# Design review: a minibinder for a pyridoxamine 5'-phosphate oxidase N-terminal domain-containing protein

Target, from Pseudomonadota: MTKTKLPARPEQLSHYPDTSPRSLAKELTALDPHCTKFIALAPFCVLASADTDACPDLSPRGGAPGFATVIDANTILLPDRPGNNRLDNLGNLARNPKIALIFMIPGVNETLRIKGRVSLVTDPAELARFAEQGTAPRSMLRITIDRVFLHCAKALMRSKLWQPDAIVDRSVLPTMGKMIKDQTNAPEPAETQDAMEKRYRDAL

Starting binder, 79 residues: SRRFRGGVLAYYAEIKQELEARLARLRAKGGPSESDERQIRVTQRLLESIAAQTARLRRYMAGHPNDPDDQPDPFAPLR

Predicted structure:
Amino acid sequence: MTKTKLPARPEQLSHYPDTSPRSLAKELTALDPHCTKFIALAPFCVLASADTDACPDLSPRGGAPGFATVIDANTILLPDRPGNNRLDNLGNLARNPKIALIFMIPGVNETLRIKGRVSLVTDPAELARFAEQGTAPRSMLRITIDRVFLHCAKALMRSKLWQPDAIVDRSVLPTMGKMIKDQTNAPEPAETQDAMEKRYRDAL
Amino acid sequence: SRRFRGGVLAYYAEIKQELEARLARLRAKGGPSESDERQIRVTQRLLESIAAQTARLRRYMAGHPNDPDDQPDPFAPLR
Repeated sequence: MTKTKLPARPEQLSHYPDTSPRSLAKELTALDPHCTKFIALAPFCVLASADTDACPDLSPRGGAPGFATVIDANTILLPDRPGNNRLDNLGNLARNPKIALIFMIPGVNETLRIKGRVSLVTDPAELARFAEQGTAPRSMLRITIDRVFLHCAKALMRSKLWQPDAIVDRSVLPTMGKMIKDQTNAPEPAETQDAMEKRYRDAL
Repeated sequence: SRRFRGGVLAYYAEIKQELEARLARLRAKGGPSESDERQIRVTQRLLESIAAQTARLRRYMAGHPNDPDDQPDPFAPLR
């Protein structure tokens, strides 16, 4: 019987401790109740995909808690709404369906990580079942889960990402209009932060 | 089929029950803080969200009585 072996450790990593059995045993091949609950409460995730040049791409996704709907233990539907659609991402997924997801819940230092595959849902009847405020998504991503695990992210603990003391005033950075103007050398006056945010809110 | 969607409905029912119990505990506190009031609103929003997820799953199941893996590949060329 052929068993999958862990790859031999590269010499560059010889100083790292061996992977603990607990870490290896935490990776599941299907959602359990805990992972299902995590997704049901999560308002945010990042989708990772690879393009045809093997350059990875990241797409933040979000909405109300549970914007990603669990269909069964290996299937999640993720809406791809107008204004949030990245044409490059959809083209990449058609050529290489392998993806990863990381779900986050504000206030929770654990994250949920998924490795899987994606297909595109375009059937109007299926899309209509996910309408919000009378608007169905243009398409949905069907995520087939190959691996899933809950990860206690020390990076979230170290950064204190969810702590009130870590939240800065937006003014610690220049307005987006100024940064874009500086990057593009545009001759027009920079758009104010208030004007840009109003335009984005109107496009939601 | 590879999966029975009834198992996910059972998980949603358990989550709903847990959120209802949490809401009841928060409302039973005497002299609630601003943080308690925020948690009540968040918990109510989560209950609304779990109800919506449950309804979406039931509508999906009604339109897909067979295993979802039997659906056509949406990336295939149009005919």

The target site combines helical residues (Pro33, Thr36, Lys37, Ala40, Leu41, Glu126, Arg129, Phe130), strand residues (Thr69 to Asp72, Leu77) and a loop around Pro65 and Gly66. The binder meets it with two helices and a following loop.

All structures and outcomes here are computed, and none comes from an assay. Each variant is made from and compared with the template, the best design so far. Replacements are always in the binder.

1. Arg3Lys with Tyr60Ala is predicted to weaken binding. Tyr60, in helix 2, rests against target Ile71 and Leu77, whereas the short alanine touches Phe130 instead, and the binder shifts. Position 3 gives up only a glancing contact with target Ala73, so the missing ring is the likelier cause.

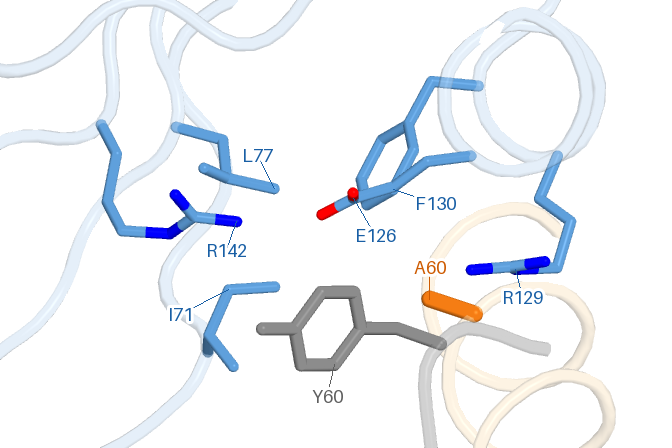
Tyr60Ala near target Ile71, Leu77 and Phe130, with the old side chain gray, the new one orange and target residues blue. Dashes in these pictures mark polar contacts in a single prediction; the discussion ignores those that don't recur across predictions.

2. Leu46Trp with Ile50Asp leaves predicted binding about the same, and the template stays. In helix 2, tryptophan keeps leucine's contacts with target Leu41 and Pro65 and adds a hydrogen bond to the Leu41 backbone. Asp50 makes no steady contact, and binder Gln53 loses its bond to the target Ala40 backbone. Gain and loss may cancel.

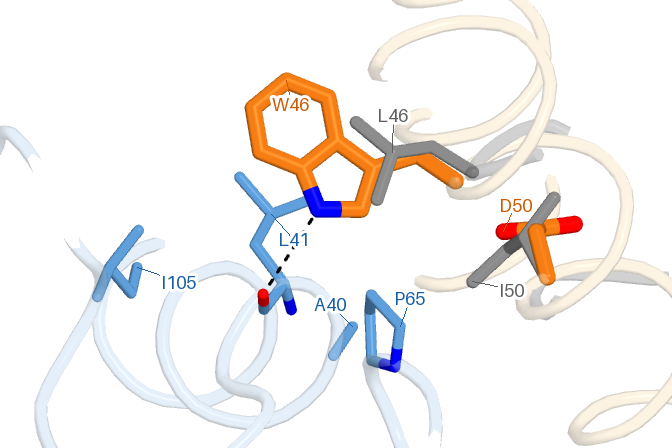
Leu46Trp and Ile50Asp beside target Ala40, Leu41 and Pro65.

3. Tyr11Phe with Tyr60Arg is predicted to weaken binding greatly. Phe11, in helix 1, preserves the contacts with target Pro33 and Thr36. Arg60 reaches target Ile71 but not Leu77, the binder moves, and its Arg56 loses a hydrogen bond to the target Gly66 backbone. A flexible, charged chain is probably a poor substitute for a ring on this hydrophobic patch.

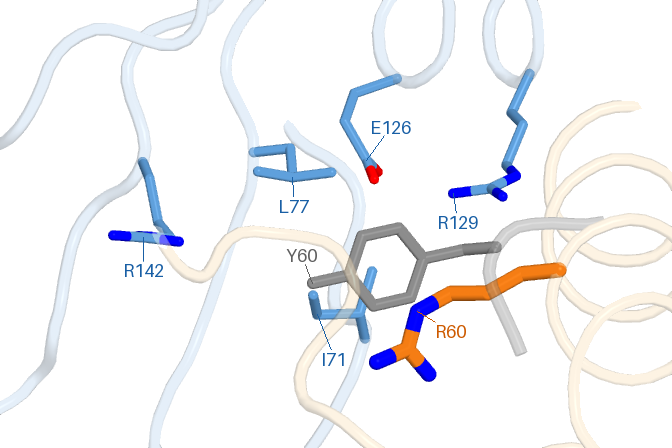
Tyr60Arg with target Ile71, Leu77 and Arg129.

4. Gln53Tyr with Phe75Ile lowers predicted affinity. Tyrosine trades glutamine's hydrogen bond to the target Ala40 backbone for bonds to the backbones of Ala68 and Val70, while loop residue Ile75 settles against target Ser119 and Leu120. The binder shifts, and its Arg56 no longer bonds to target Thr69. The larger ring may displace helix 2, though neither replacement is tested alone.

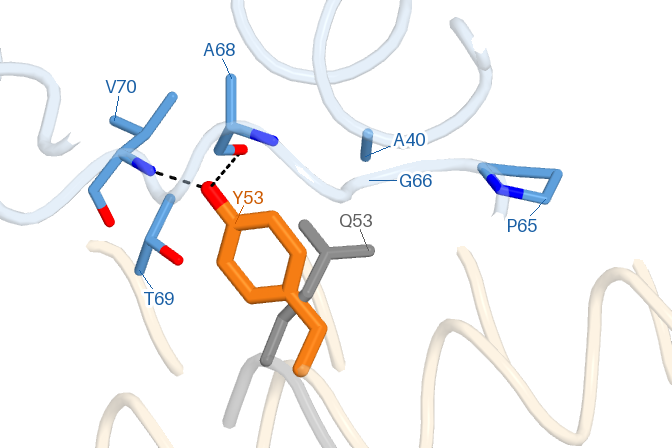
Gln53Tyr among target Ala40, Gly66, Ala68 and Val70.

5. Glu14Gln with Asp73Glu is predicted to strengthen binding, and this variant becomes the template. Neither position, one in helix 1 and one in a loop, touches the target steadily before or after. The pair removes a negative charge, but the contacts do not explain the gain.

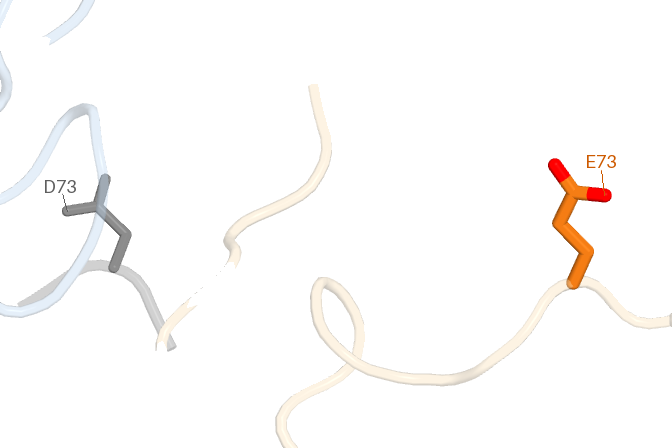
Asp73Glu, with the old binder laid onto the new pose and no target residue close enough to draw.

6. With Arg56Phe and Tyr60His, predicted binding falls sharply. Arg56, in helix 2, hydrogen-bonds to target Thr69 and the Gly66 backbone and forms a salt bridge with Glu132. Phenylalanine lies against target Thr69, Leu77 and Phe130 but can supply none of those polar links. The smaller His60 keeps target Ile71 and Phe130 and loses Leu77, so both replacements may contribute.

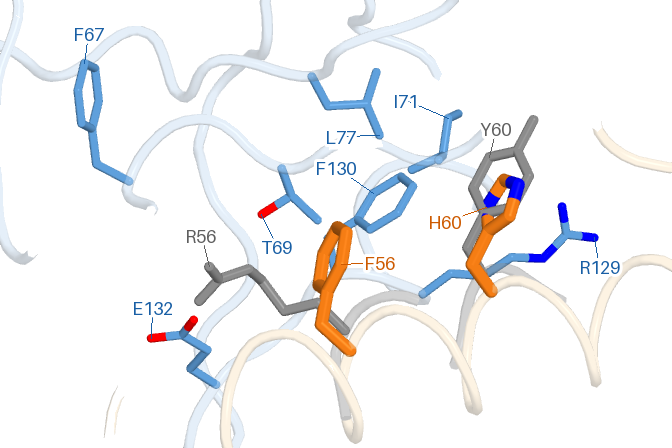
Arg56Phe and Tyr60His near target Thr69, Ile71, Leu77, Phe130 and Glu132.

7. Arg3Asn, Tyr11Thr and Gln44Glu together raise predicted affinity, and all three carry forward. Positions 3 and 44 have no steady target contact in either form. Thr11 keeps target Thr36 and releases Pro33 as the binder shifts. The smaller side chain may let helix 1 sit differently, but the gain cannot be assigned to one replacement.

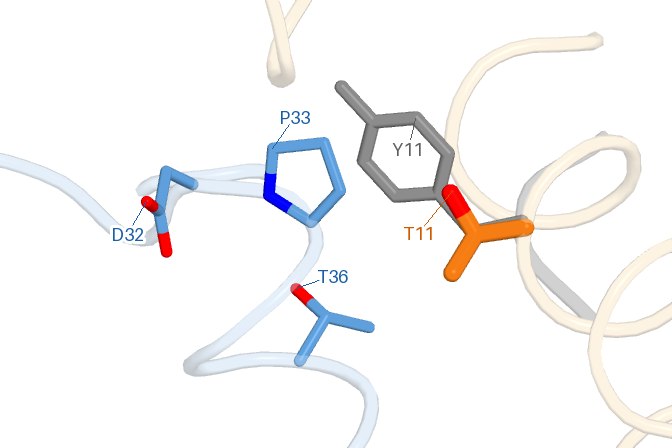
Tyr11Thr beside target Pro33 and Thr36.

8. The combination of Gln53Ala, Leu57Ile and Arg59Gln is predicted to weaken binding. Alanine cannot reproduce Gln53's hydrogen bonds to the backbones of target Ala40 and Pro65. Position 57 moves from target Ile71 to Thr69, and Gln59 still touches target Arg129 but does not bond to its backbone. Binder Tyr12 and Ile50 gain contact with target Ala40, apparently too little to offset these losses along helix 2.

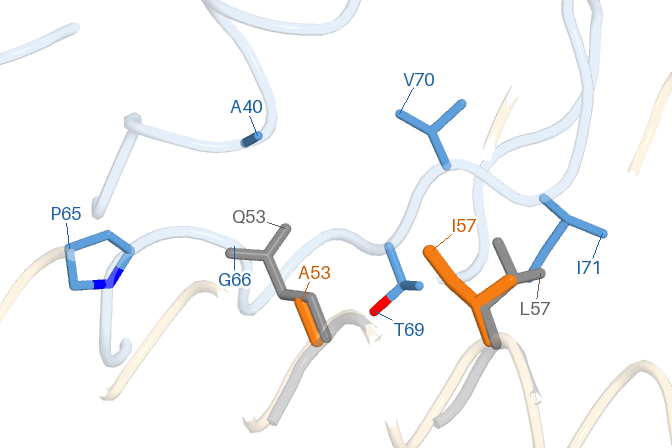
Gln53Ala and Leu57Ile with target Ala40, Pro65, Thr69 and Ile71.

9. Gly6Leu is predicted to strengthen binding and joins the template. Neither residue contacts the target steadily, yet the binder repositions. Its Ser1 backbone now hydrogen-bonds to target Asp72, its Phe4 meets target Val70, and its Arg5 bonds to the target Ile71 backbone. Binder Val8 leaves target Val70 and Asp72, and binder Leu57 leaves Ile71. Leucine favors a helix far more than glycine does, so it may steady the start of helix 1 against the strand.

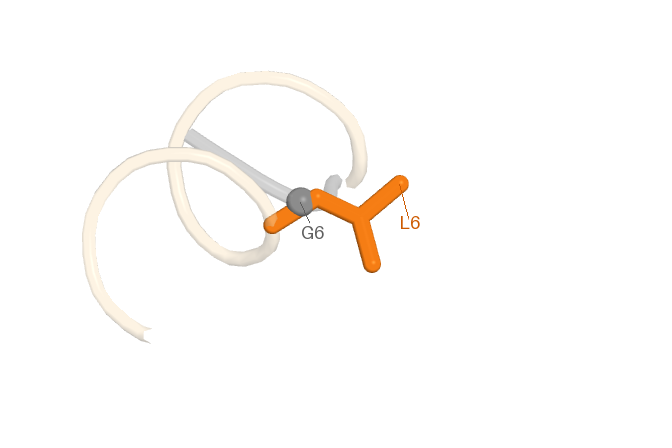
Gly6Leu, with no target residue near enough to be shown.

10. Leu46Met, Ile50Pro and Gly63Ala bring a large drop in predicted affinity. Met46 only brushes target Pro65, which leucine rested against, and Pro50 makes no steady contact, although Ala63 gains one with target Arg129. Binder Gln53 loses its bond to the target Pro65 backbone, and binder Tyr60 loses target Leu77 and Phe130. Proline lacks the backbone hydrogen a helix needs, so distortion of helix 2 is a plausible cause.

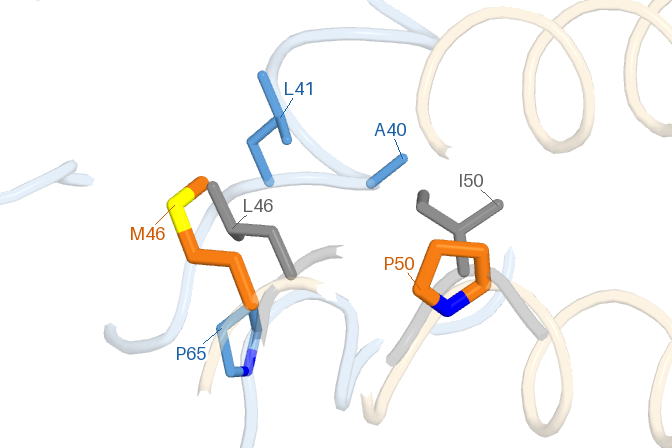
Leu46Met and Ile50Pro near target Ala40, Leu41 and Pro65.

11. Arg59Ser with Tyr60Leu is predicted to weaken binding. The short serine loses arginine's bond to the target Arg129 backbone. Leu60 touches target Arg129 and Phe130 but leaves Ile71 and Leu77, which suggests that hydrophobicity without the ring's reach is insufficient. Hydrogen bonds from binder Arg56 to target Gly66 and from binder His64 to target Glu126 also disappear.

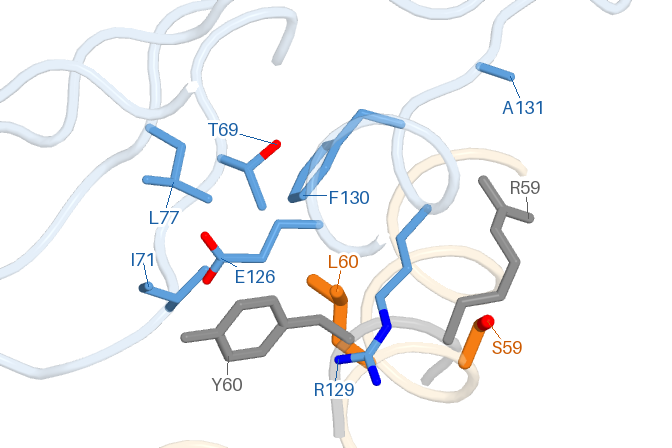
Tyr60Leu and Arg59Ser with target Ile71, Leu77, Arg129 and Phe130.

12. Ser1Tyr weakens predicted binding greatly. The tyrosine lies against target Pro33, and the terminal backbone bond to target Asp72 is gone. As the binder shifts, its Phe4 leaves target Val70, Asp72 and Ala73, and its Val8 returns to the strand. The bulky ring seems to draw the N-terminus out of the arrangement gained with Gly6Leu.

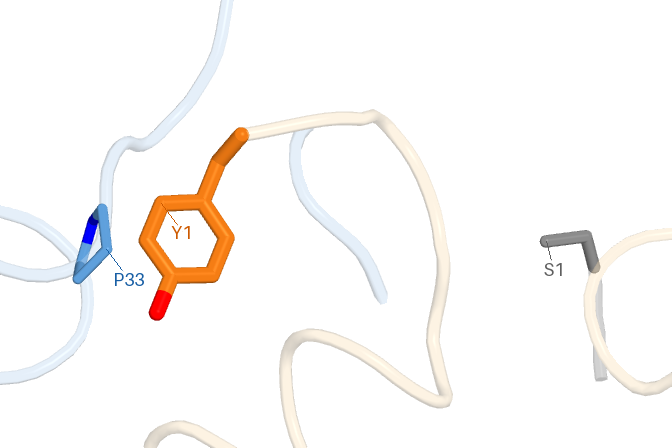
Ser1Tyr beside target Pro33, with the old binder laid onto the new pose.

13. Phe4Leu with Leu46His is predicted to weaken binding markedly. Leu4 loses target Val70 and only grazes Asp72 and Ala73. The binder shifts, and its Ser1 and Arg5 lose their polar links to the strand. His46 keeps target Pro65 and adds Leu41, so the smaller side chain at position 4 is the stronger suspect.

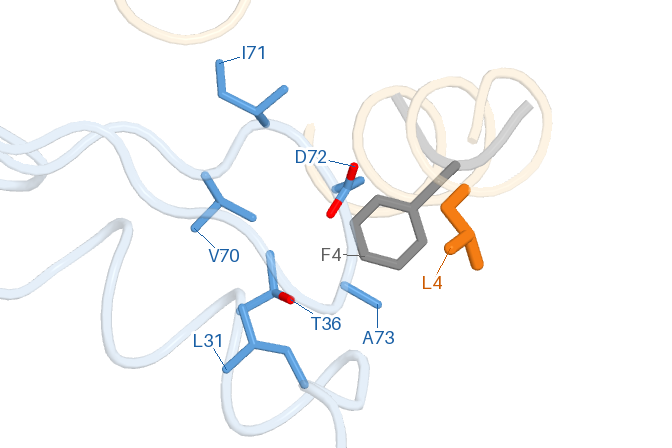
Phe4Leu against target Val70, Asp72 and Ala73.

14. Predicted affinity declines with Arg56Leu and Arg59Glu. Leucine retains target Phe130 but, like phenylalanine earlier, cannot hydrogen-bond to Gly66 or Thr69. Glu59 makes only marginal contact with target Arg129 despite the opposite charge, and the bond to that residue's backbone is lost. Binder Tyr60 also slips off target Leu77. Both arginines probably serve as long hydrogen-bond donors.

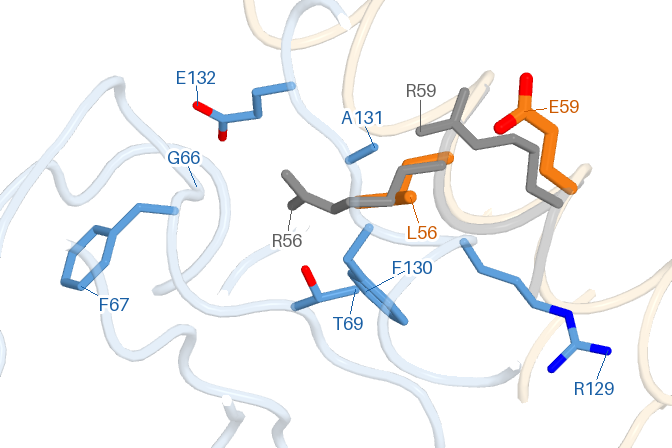
Arg56Leu and Arg59Glu near target Gly66, Thr69, Arg129 and Phe130.

15. Tyr60Asp is predicted to weaken binding severely. Aspartate forms a salt bridge with target Arg129 and keeps Phe130, but abandons Ile71 and Leu77. Binder His64 loses its bond to target Glu126, and binder Ser1 and Arg5 lose their polar links to target Asp72. This lone replacement shows that position 60 matters, probably because a salt bridge cannot make up for covering the hydrophobic patch.

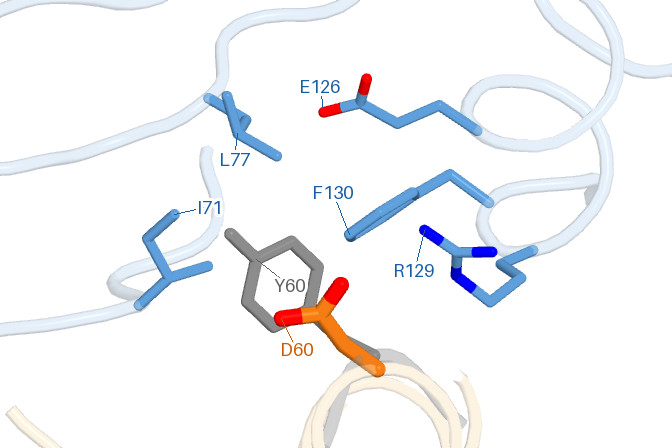
Tyr60Asp with target Ile71, Leu77, Arg129 and Phe130.

The best design is variant 9, which carries Arg3Asn, Gly6Leu, Tyr11Thr, Glu14Gln, Gln44Glu and Asp73Glu. It is predicted to bind far more strongly than the starting binder, and its interface is modelled with confidence.

Final binder: SRNFRLGVLATYAQIKQELEARLARLRAKGGPSESDERQIRVTERLLESIAAQTARLRRYMAGHPNDPDDQPEPFAPLR

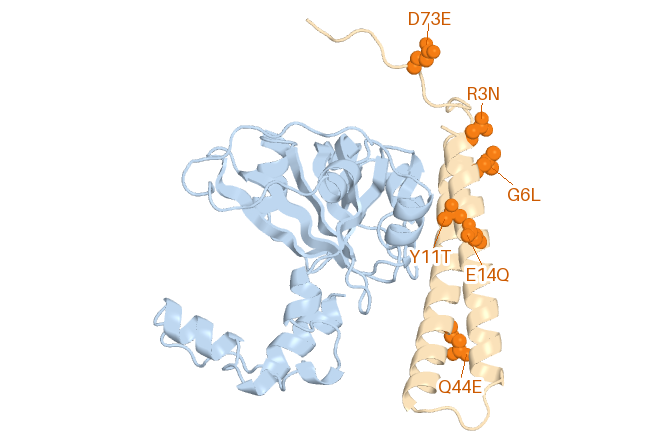
The final complex, with the target pale blue, the binder pale orange and side chains that differ from the start as orange spheres.

Against this target, the predictions favor tyrosine at binder position 60, covering target Ile71, Leu77 and Phe130. Every variant replacing it loses that residue's Leu77 contact and fares worse. They also favor long hydrogen-bond donors along helix 2: Gln53 for the target Ala40 and Pro65 backbones, Arg56 for Gly66 and Thr69, and Arg59 for the Arg129 backbone. Evidence for these three comes only from combined replacements.

At the binder's N-terminus, the favored arrangement has a small Ser1, an aromatic Phe4 and a positive Arg5 against target Val70 to Ala73, with helix-forming Leu6 alongside. Binder position 11 needs no ring, and position 46 appears to accept a larger one. The predictions argue against bulk at position 1, proline within helix 2, charge at position 60, and trading the polar links of helix 2 for hydrophobic contact.